A leucine sat among charged neighbours on one helix of the target, a GpW family protein from Bacillota, making a hydrophobic spot on a largely polar surface. The binder was a nanobody, with binding loops CDR1, CDR2 and CDR3. All structures and effects described here were computed, not measured, with each outcome reflecting how a predicted interface was rated.

Target sequence: MSRLTDLQARLSQYTTCEKAILDGAQDYSIGSRRLTRANLKDISDMIRYLEREIAIETSRQSGGGRNRSYGIIPRDF

Starting nanobody: QVQLQESGGGLVQAGESLRLSCAASGGTFSLRVMGWFRQAPGKEREFVASIVLRYDKTYAMDFVKGRFTISRDNSKNTLYLQMNSLKPEDTAVYYCAAALRFRGGRGDPDYDYWGQGTQVTVSS

Residues were numbered sequentially along each chain, not by an antibody scheme, and every mutation was in the binder. The starting nanobody could not be placed on the target with confidence.

## Round 1: position 103

R103->Y, in CDR3, sent computed binding sharply up and was kept. A defined pose appeared, with the tyrosine against target K41 and S44. An aromatic ring can lie along a lysine's hydrocarbon stem, whereas arginine may have been repelled by its charge.

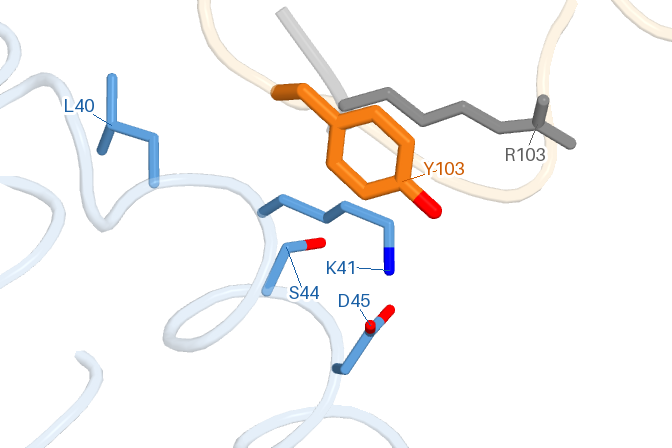
R103->Y beside target K41 and S44, with the old side chain gray, the new one orange and target residues blue. Dashes in these pictures mark polar contacts in a single prediction; the text follows the consensus of the predictions, so the two can differ.

## Round 2: four CDR3 positions

R101->V/F102->Y/Y103->R/R106->G scored far below the best design so far. Binder R101 had grazed target D45 and binder F102 had rested on target L22, but now no reliable pose remained. Undoing the tyrosine at 103 was a likely contributor, though it was not isolated here.

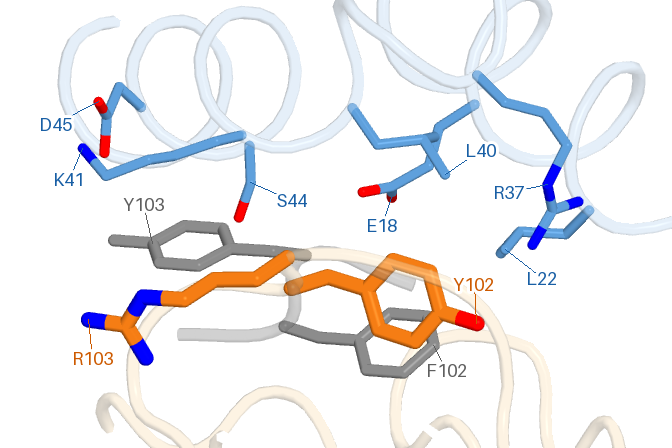
F102->Y/Y103->R with target L22, K41 and S44.

## Round 3: positions 59, 101, 102 and 104

Y59->F/R101->Y/F102->A/G104->L came out ahead in the prediction, and all four were carried forward. Binder Y101 lay against target K41 and S44 and hydrogen-bonded to D45, which the arginine had only brushed. In CDR2, F59 settled onto target L22, while in CDR3 the small A102 touched it only lightly, and position 104 lost its backbone hydrogen bond to target R37.

Elsewhere, binder S30 and R32 approached target R48, and binder K57 met target D23. No single mutation could be credited.

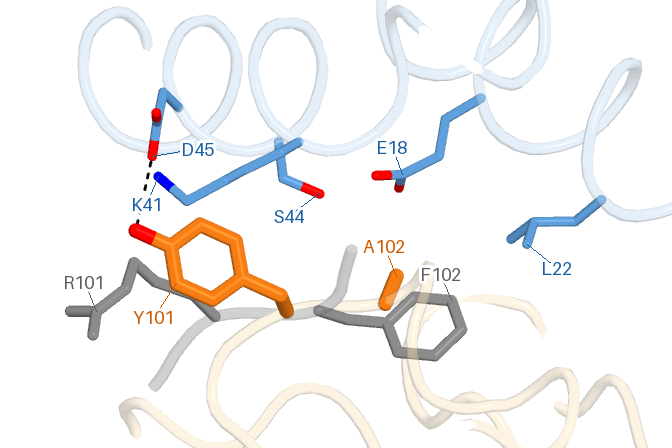
R101->Y/F102->A with target E18, L22, K41, S44 and D45.

## Round 4: positions 30, 100, 103 and 106

With S30->N/L100->E/Y103->L/R106->Y, predicted binding was reduced. The pose shifted, and binder N30 added contacts with target R48. However, binder L103 gave up the tyrosine's packing on target L40 and K41, and binder Y106 lost the arginine's contacts with target L22 and R37. These losses apparently outweighed the gains.

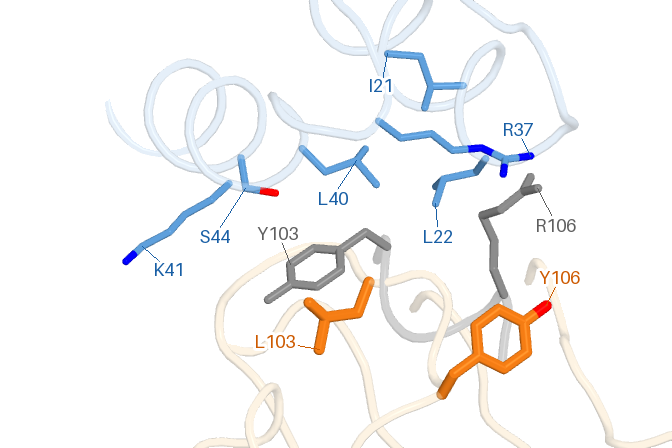
Y103->L/R106->Y with target L22, R37, L40 and K41.

## Round 5: positions 56 and 57

D56->G/K57->L, in CDR2, was predicted to be advantageous and became part of the best design so far. Binder K57 had touched target L22 and formed a salt bridge with D23. Leucine gave up the bridge but packed across target K19, L22 and D23. Exposed salt bridges often contribute little, so broader packing may have been a good trade. Position 56 made no lasting contact either way, though glycine could have helped the loop bend.

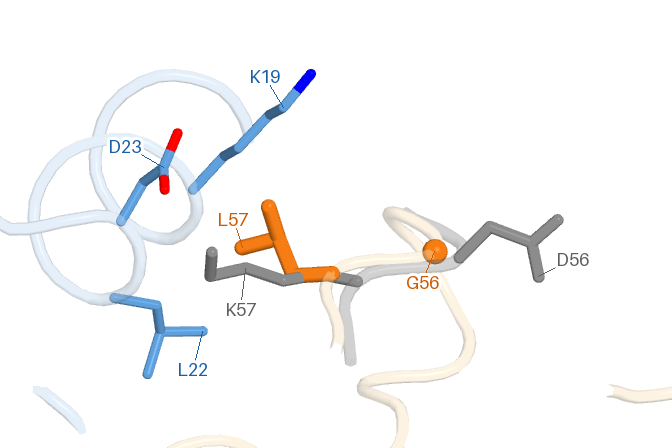
D56->G/K57->L with target K19, L22 and D23.

## Round 6: positions 30, 55, 59 and 100

Computed binding fell steeply with S30->F/Y55->F/F59->R/L100->Y, and the placement became uncertain. Binder Y55 had lain across target T15, E18, K19 and L22, hydrogen-bonding to E18 and the backbone of T15. Phenylalanine lacks the hydroxyl for such bonds, but new bulk near target R48 or new charge near target L22 could also have been responsible.

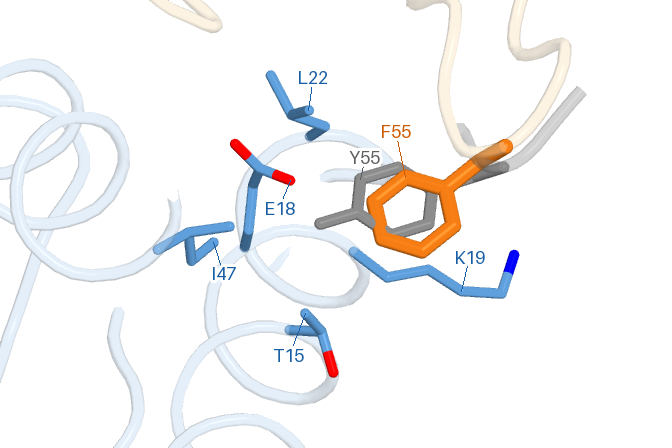
Y55->F with target T15, E18, K19 and L22.

## Round 7: positions 55 and 101

Y55->V/Y101->E was predicted to be severely damaging. No convincing complex formed once both rings were gone, one from the target's T15 to L22 stretch and the other from its K41 to D45 stretch. Their separate costs could not be told apart.

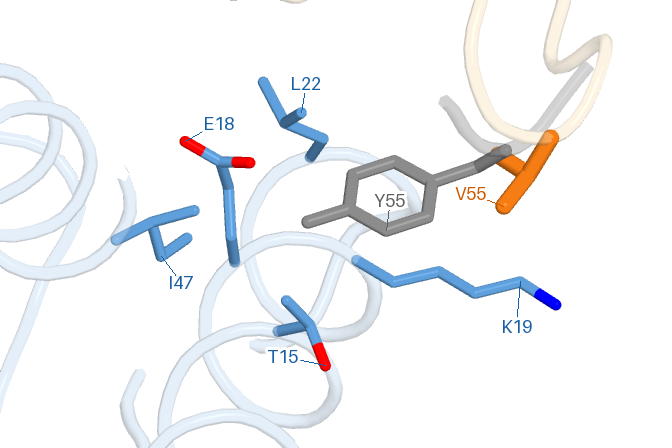
Y55->V laid onto the earlier pose, with target T15, E18, K19 and L22.

## Round 8: positions 55 and 103

Y55->R/Y103->W came out far behind in the prediction, without a dependable pose. Arginine might have paired with target E18, but it also brought positive charge toward target K19. Tryptophan may have been too large for the tyrosine's place on target L40 and K41.

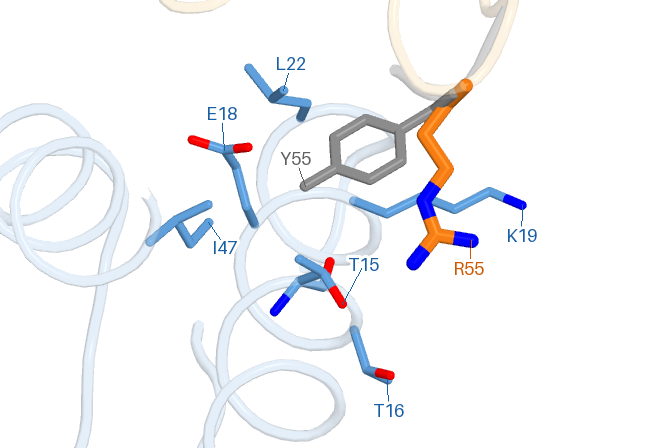
Y55->R superimposed on the earlier pose, with target T15, E18, K19 and L22.

## Round 9: position 106

R106->G alone greatly reduced predicted binding and left the pose unresolved. The arginine had packed against target L22 and hydrogen-bonded to its backbone, despite the like charge of target R37 nearby. Glycine removed those contacts and may also have loosened CDR3.

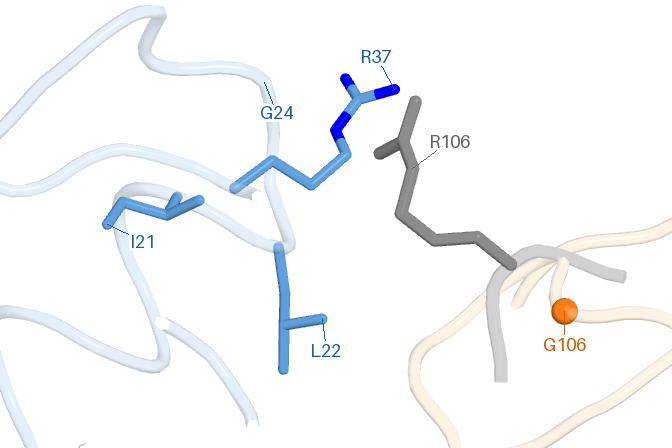
R106->G laid onto the earlier pose, with target I21, L22, G24 and R37.

## Round 10: positions 102 and 108

A102->F/D108->E scored far below the best design so far. The alanine had fitted against target E18, whereas phenylalanine merely brushed target K41. Binder Y101 lost its packing on target K41, and binder R106 let go of target L22. Position 108 had no consistent contact before or after, so bulk at 102 was the likelier cause.

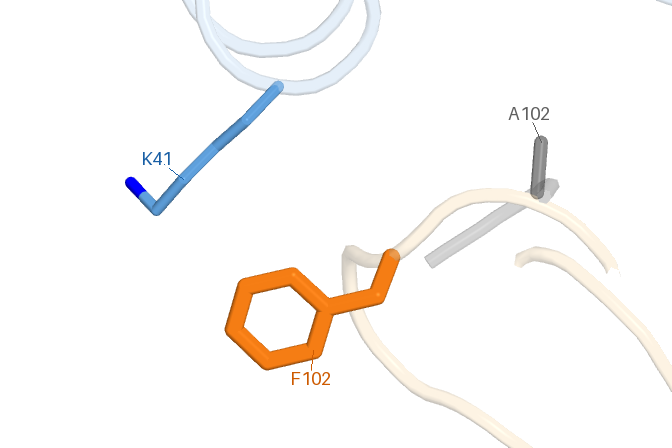
A102->F with target K41, the old binder laid onto the new pose.

## Round 11: positions 101 and 103

Y101->E/Y103->I drove computed binding down sharply. The glutamate formed a salt bridge with target K41 but also sat near the negative D45, so attraction probably came with repulsion. Isoleucine did not reproduce the packing on target L40 and K41, and binder R106 lost its hold on target L22.

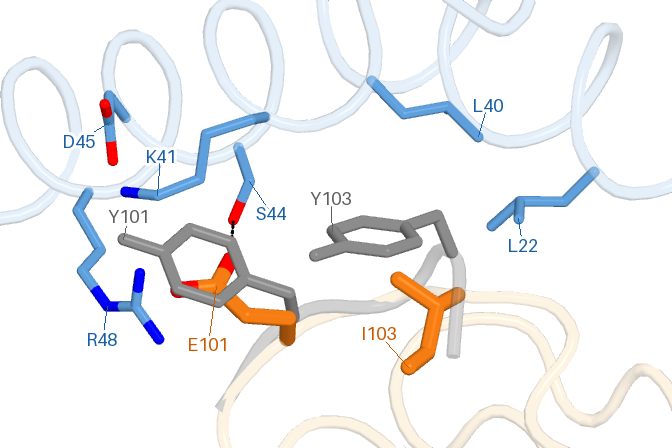
Y101->E/Y103->I with target L22, L40, K41 and D45.

## Round 12: position 101

Y101->N came out behind in the prediction. Asparagine kept none of the tyrosine's contacts with target K41, S44 and D45, and binder A102 and R106 also lost packing. This single change suggested that a polar group was not enough without the ring's reach and surface.

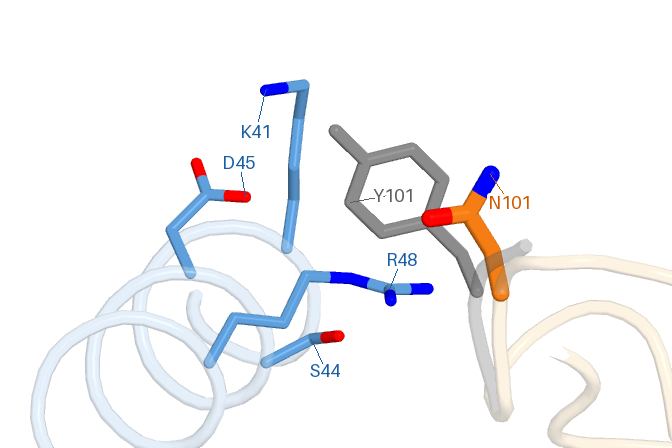
Y101->N with target K41, S44, D45 and R48.

## Round 13: position 102

A102->N was predicted to be damaging. Locally it looked attractive, trading packing on target E18 for a hydrogen bond to it and contact with target L22. Yet binder Y103 came off target L40 and K41, and binder R106 lost its bond to the target backbone. As with phenylalanine, a larger residue here seemed to displace the rest of the loop.

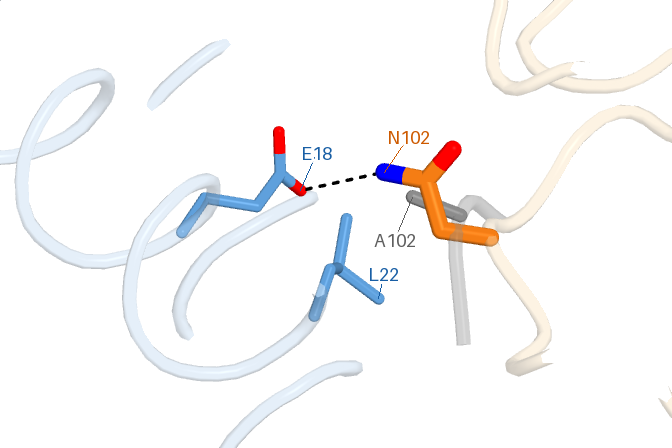
A102->N with target E18 and L22.

## Round 14: positions 54, 101, 103 and 106

Predicted binding was much reduced by R54->L/Y101->N/Y103->S/R106->L, and no trustworthy pose emerged. Binder R54 had touched target T15 and formed a salt bridge with E51, which leucine could not make. Three contacting CDR3 side chains were replaced along with it, so the cause could not be narrowed down.

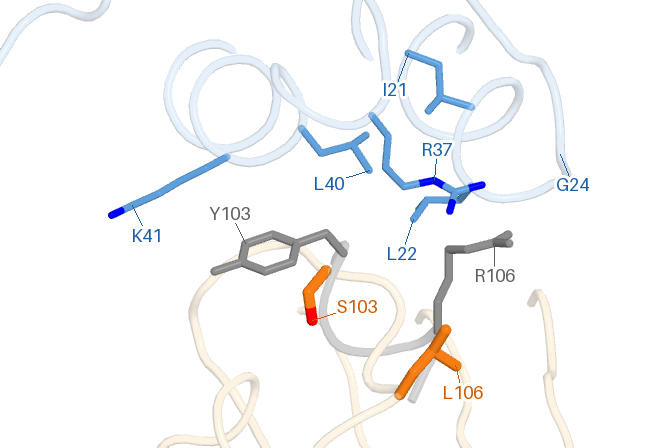
Y103->S/R106->L laid onto the earlier pose, with target L22, R37, L40 and K41.

## Round 15: positions 32, 55, 100 and 101

R32->E/Y55->E/L100->Q/Y101->E fell far behind in the prediction, with no settled placement. Binder R32 had rested on target R48 and paired with target E51. The new glutamates at 32, 55 and 101 would have faced target E51, E18 and D45 respectively, making charge repulsion a plausible addition to the lost packing.

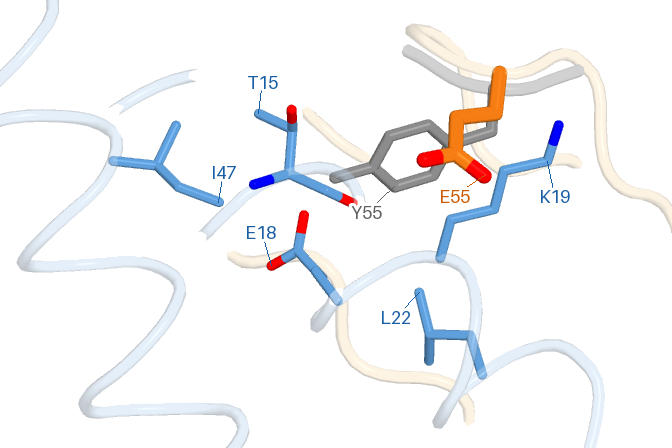
Y55->E superimposed on the earlier pose, with target T15, E18, K19 and L22.

## Round 16: positions 32, 55, 59 and 101

For R32->N/Y55->R/F59->L/Y101->F, computed binding went far down, and the pose was again uncertain. The set removed the charge that had paired with target E51, the ring on the target's T15 to L22 stretch, and the hydroxyl near target D45. Whether phenylalanine alone would have served at 101 remained unknown.

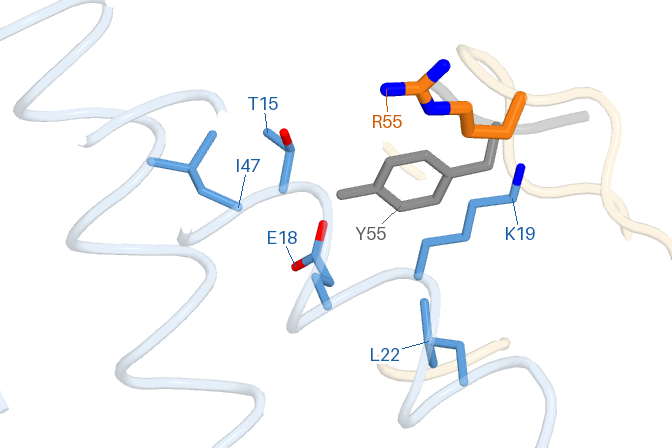
Y55->R laid onto the earlier pose, with target T15, E18, K19 and L22.

## Round 17: positions 101 and 102

Y101->R/A102->F, which restored two starting residues, was predicted to be highly damaging. The arginine left the tyrosine's site and ended up near the like charge of target R48. Phenylalanine reached target L22, but binder L57, Y103 and R106 all gave up contacts, consistent with crowding at 102.

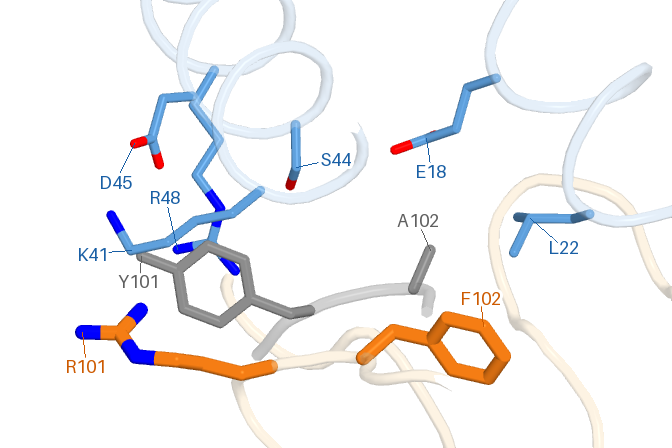
Y101->R/A102->F with target E18, L22, D45 and R48.

## Round 18: positions 101 and 103

Y101->V/Y103->R scored far below the best design so far. Valine still touched target K41 but not S44 or D45, and arginine only skimmed target L22 and L40. Binder A102 and L104 moved onto target L22 as binder R106 left it, an exchange that apparently could not make up for the two rings.

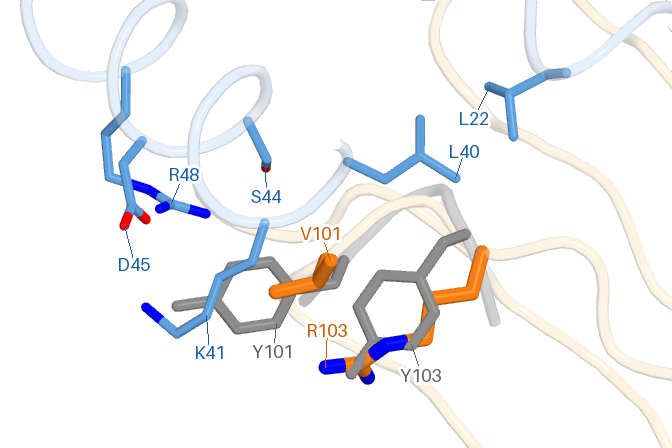
Y101->V/Y103->R with target L22, L40, K41, S44 and D45.

## The design and the site

The best design overall came from round 5 and scored far above the start, with a confidently predicted interface. It carried D56->G/K57->L/Y59->F/R101->Y/F102->A/R103->Y/G104->L.

Final nanobody: QVQLQESGGGLVQAGESLRLSCAASGGTFSLRVMGWFRQAPGKEREFVASIVLRYGLTFAMDFVKGRFTISRDNSKNTLYLQMNSLKPEDTAVYYCAAALYAYLGRGDPDYDYWGQGTQVTVSS

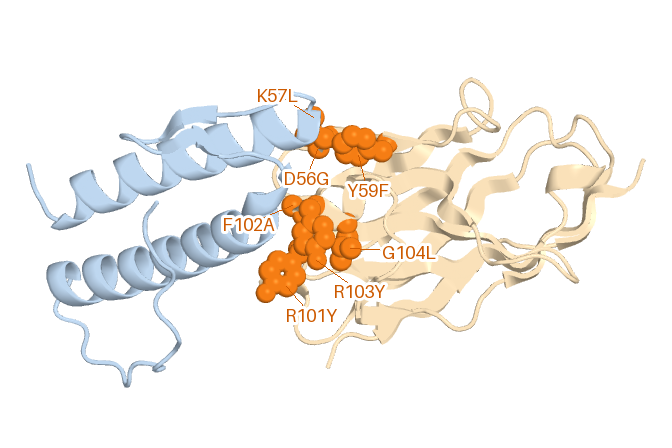
The whole final complex, with the target pale blue, the binder pale orange and side chains that differ from the start as orange spheres.

The predictions favored tyrosines at binder 101 and 103, covering the target's L40 to D45 stretch, with a small alanine between them and an arginine at 106 reaching target L22. Each of these preferences was supported by a single mutation.

Around target L22, the favored design placed hydrophobic V52 and L57 and the hydrogen-bonding ring of Y55. Every variant lacking Y55 fared much worse, though always with other mutations present. At the edge, binder R32 and R54 paired with target E51, while binder S30 and L100 held target R48 through backbone hydrogen bonds, none of them tested alone.

The predictions disfavored extra bulk at 102, glycine at 106, smaller or charged replacements for the interface tyrosines, and acidic side chains facing target E18, D45 or E51. A new local contact did not pay when the rest of CDR3 lost its own.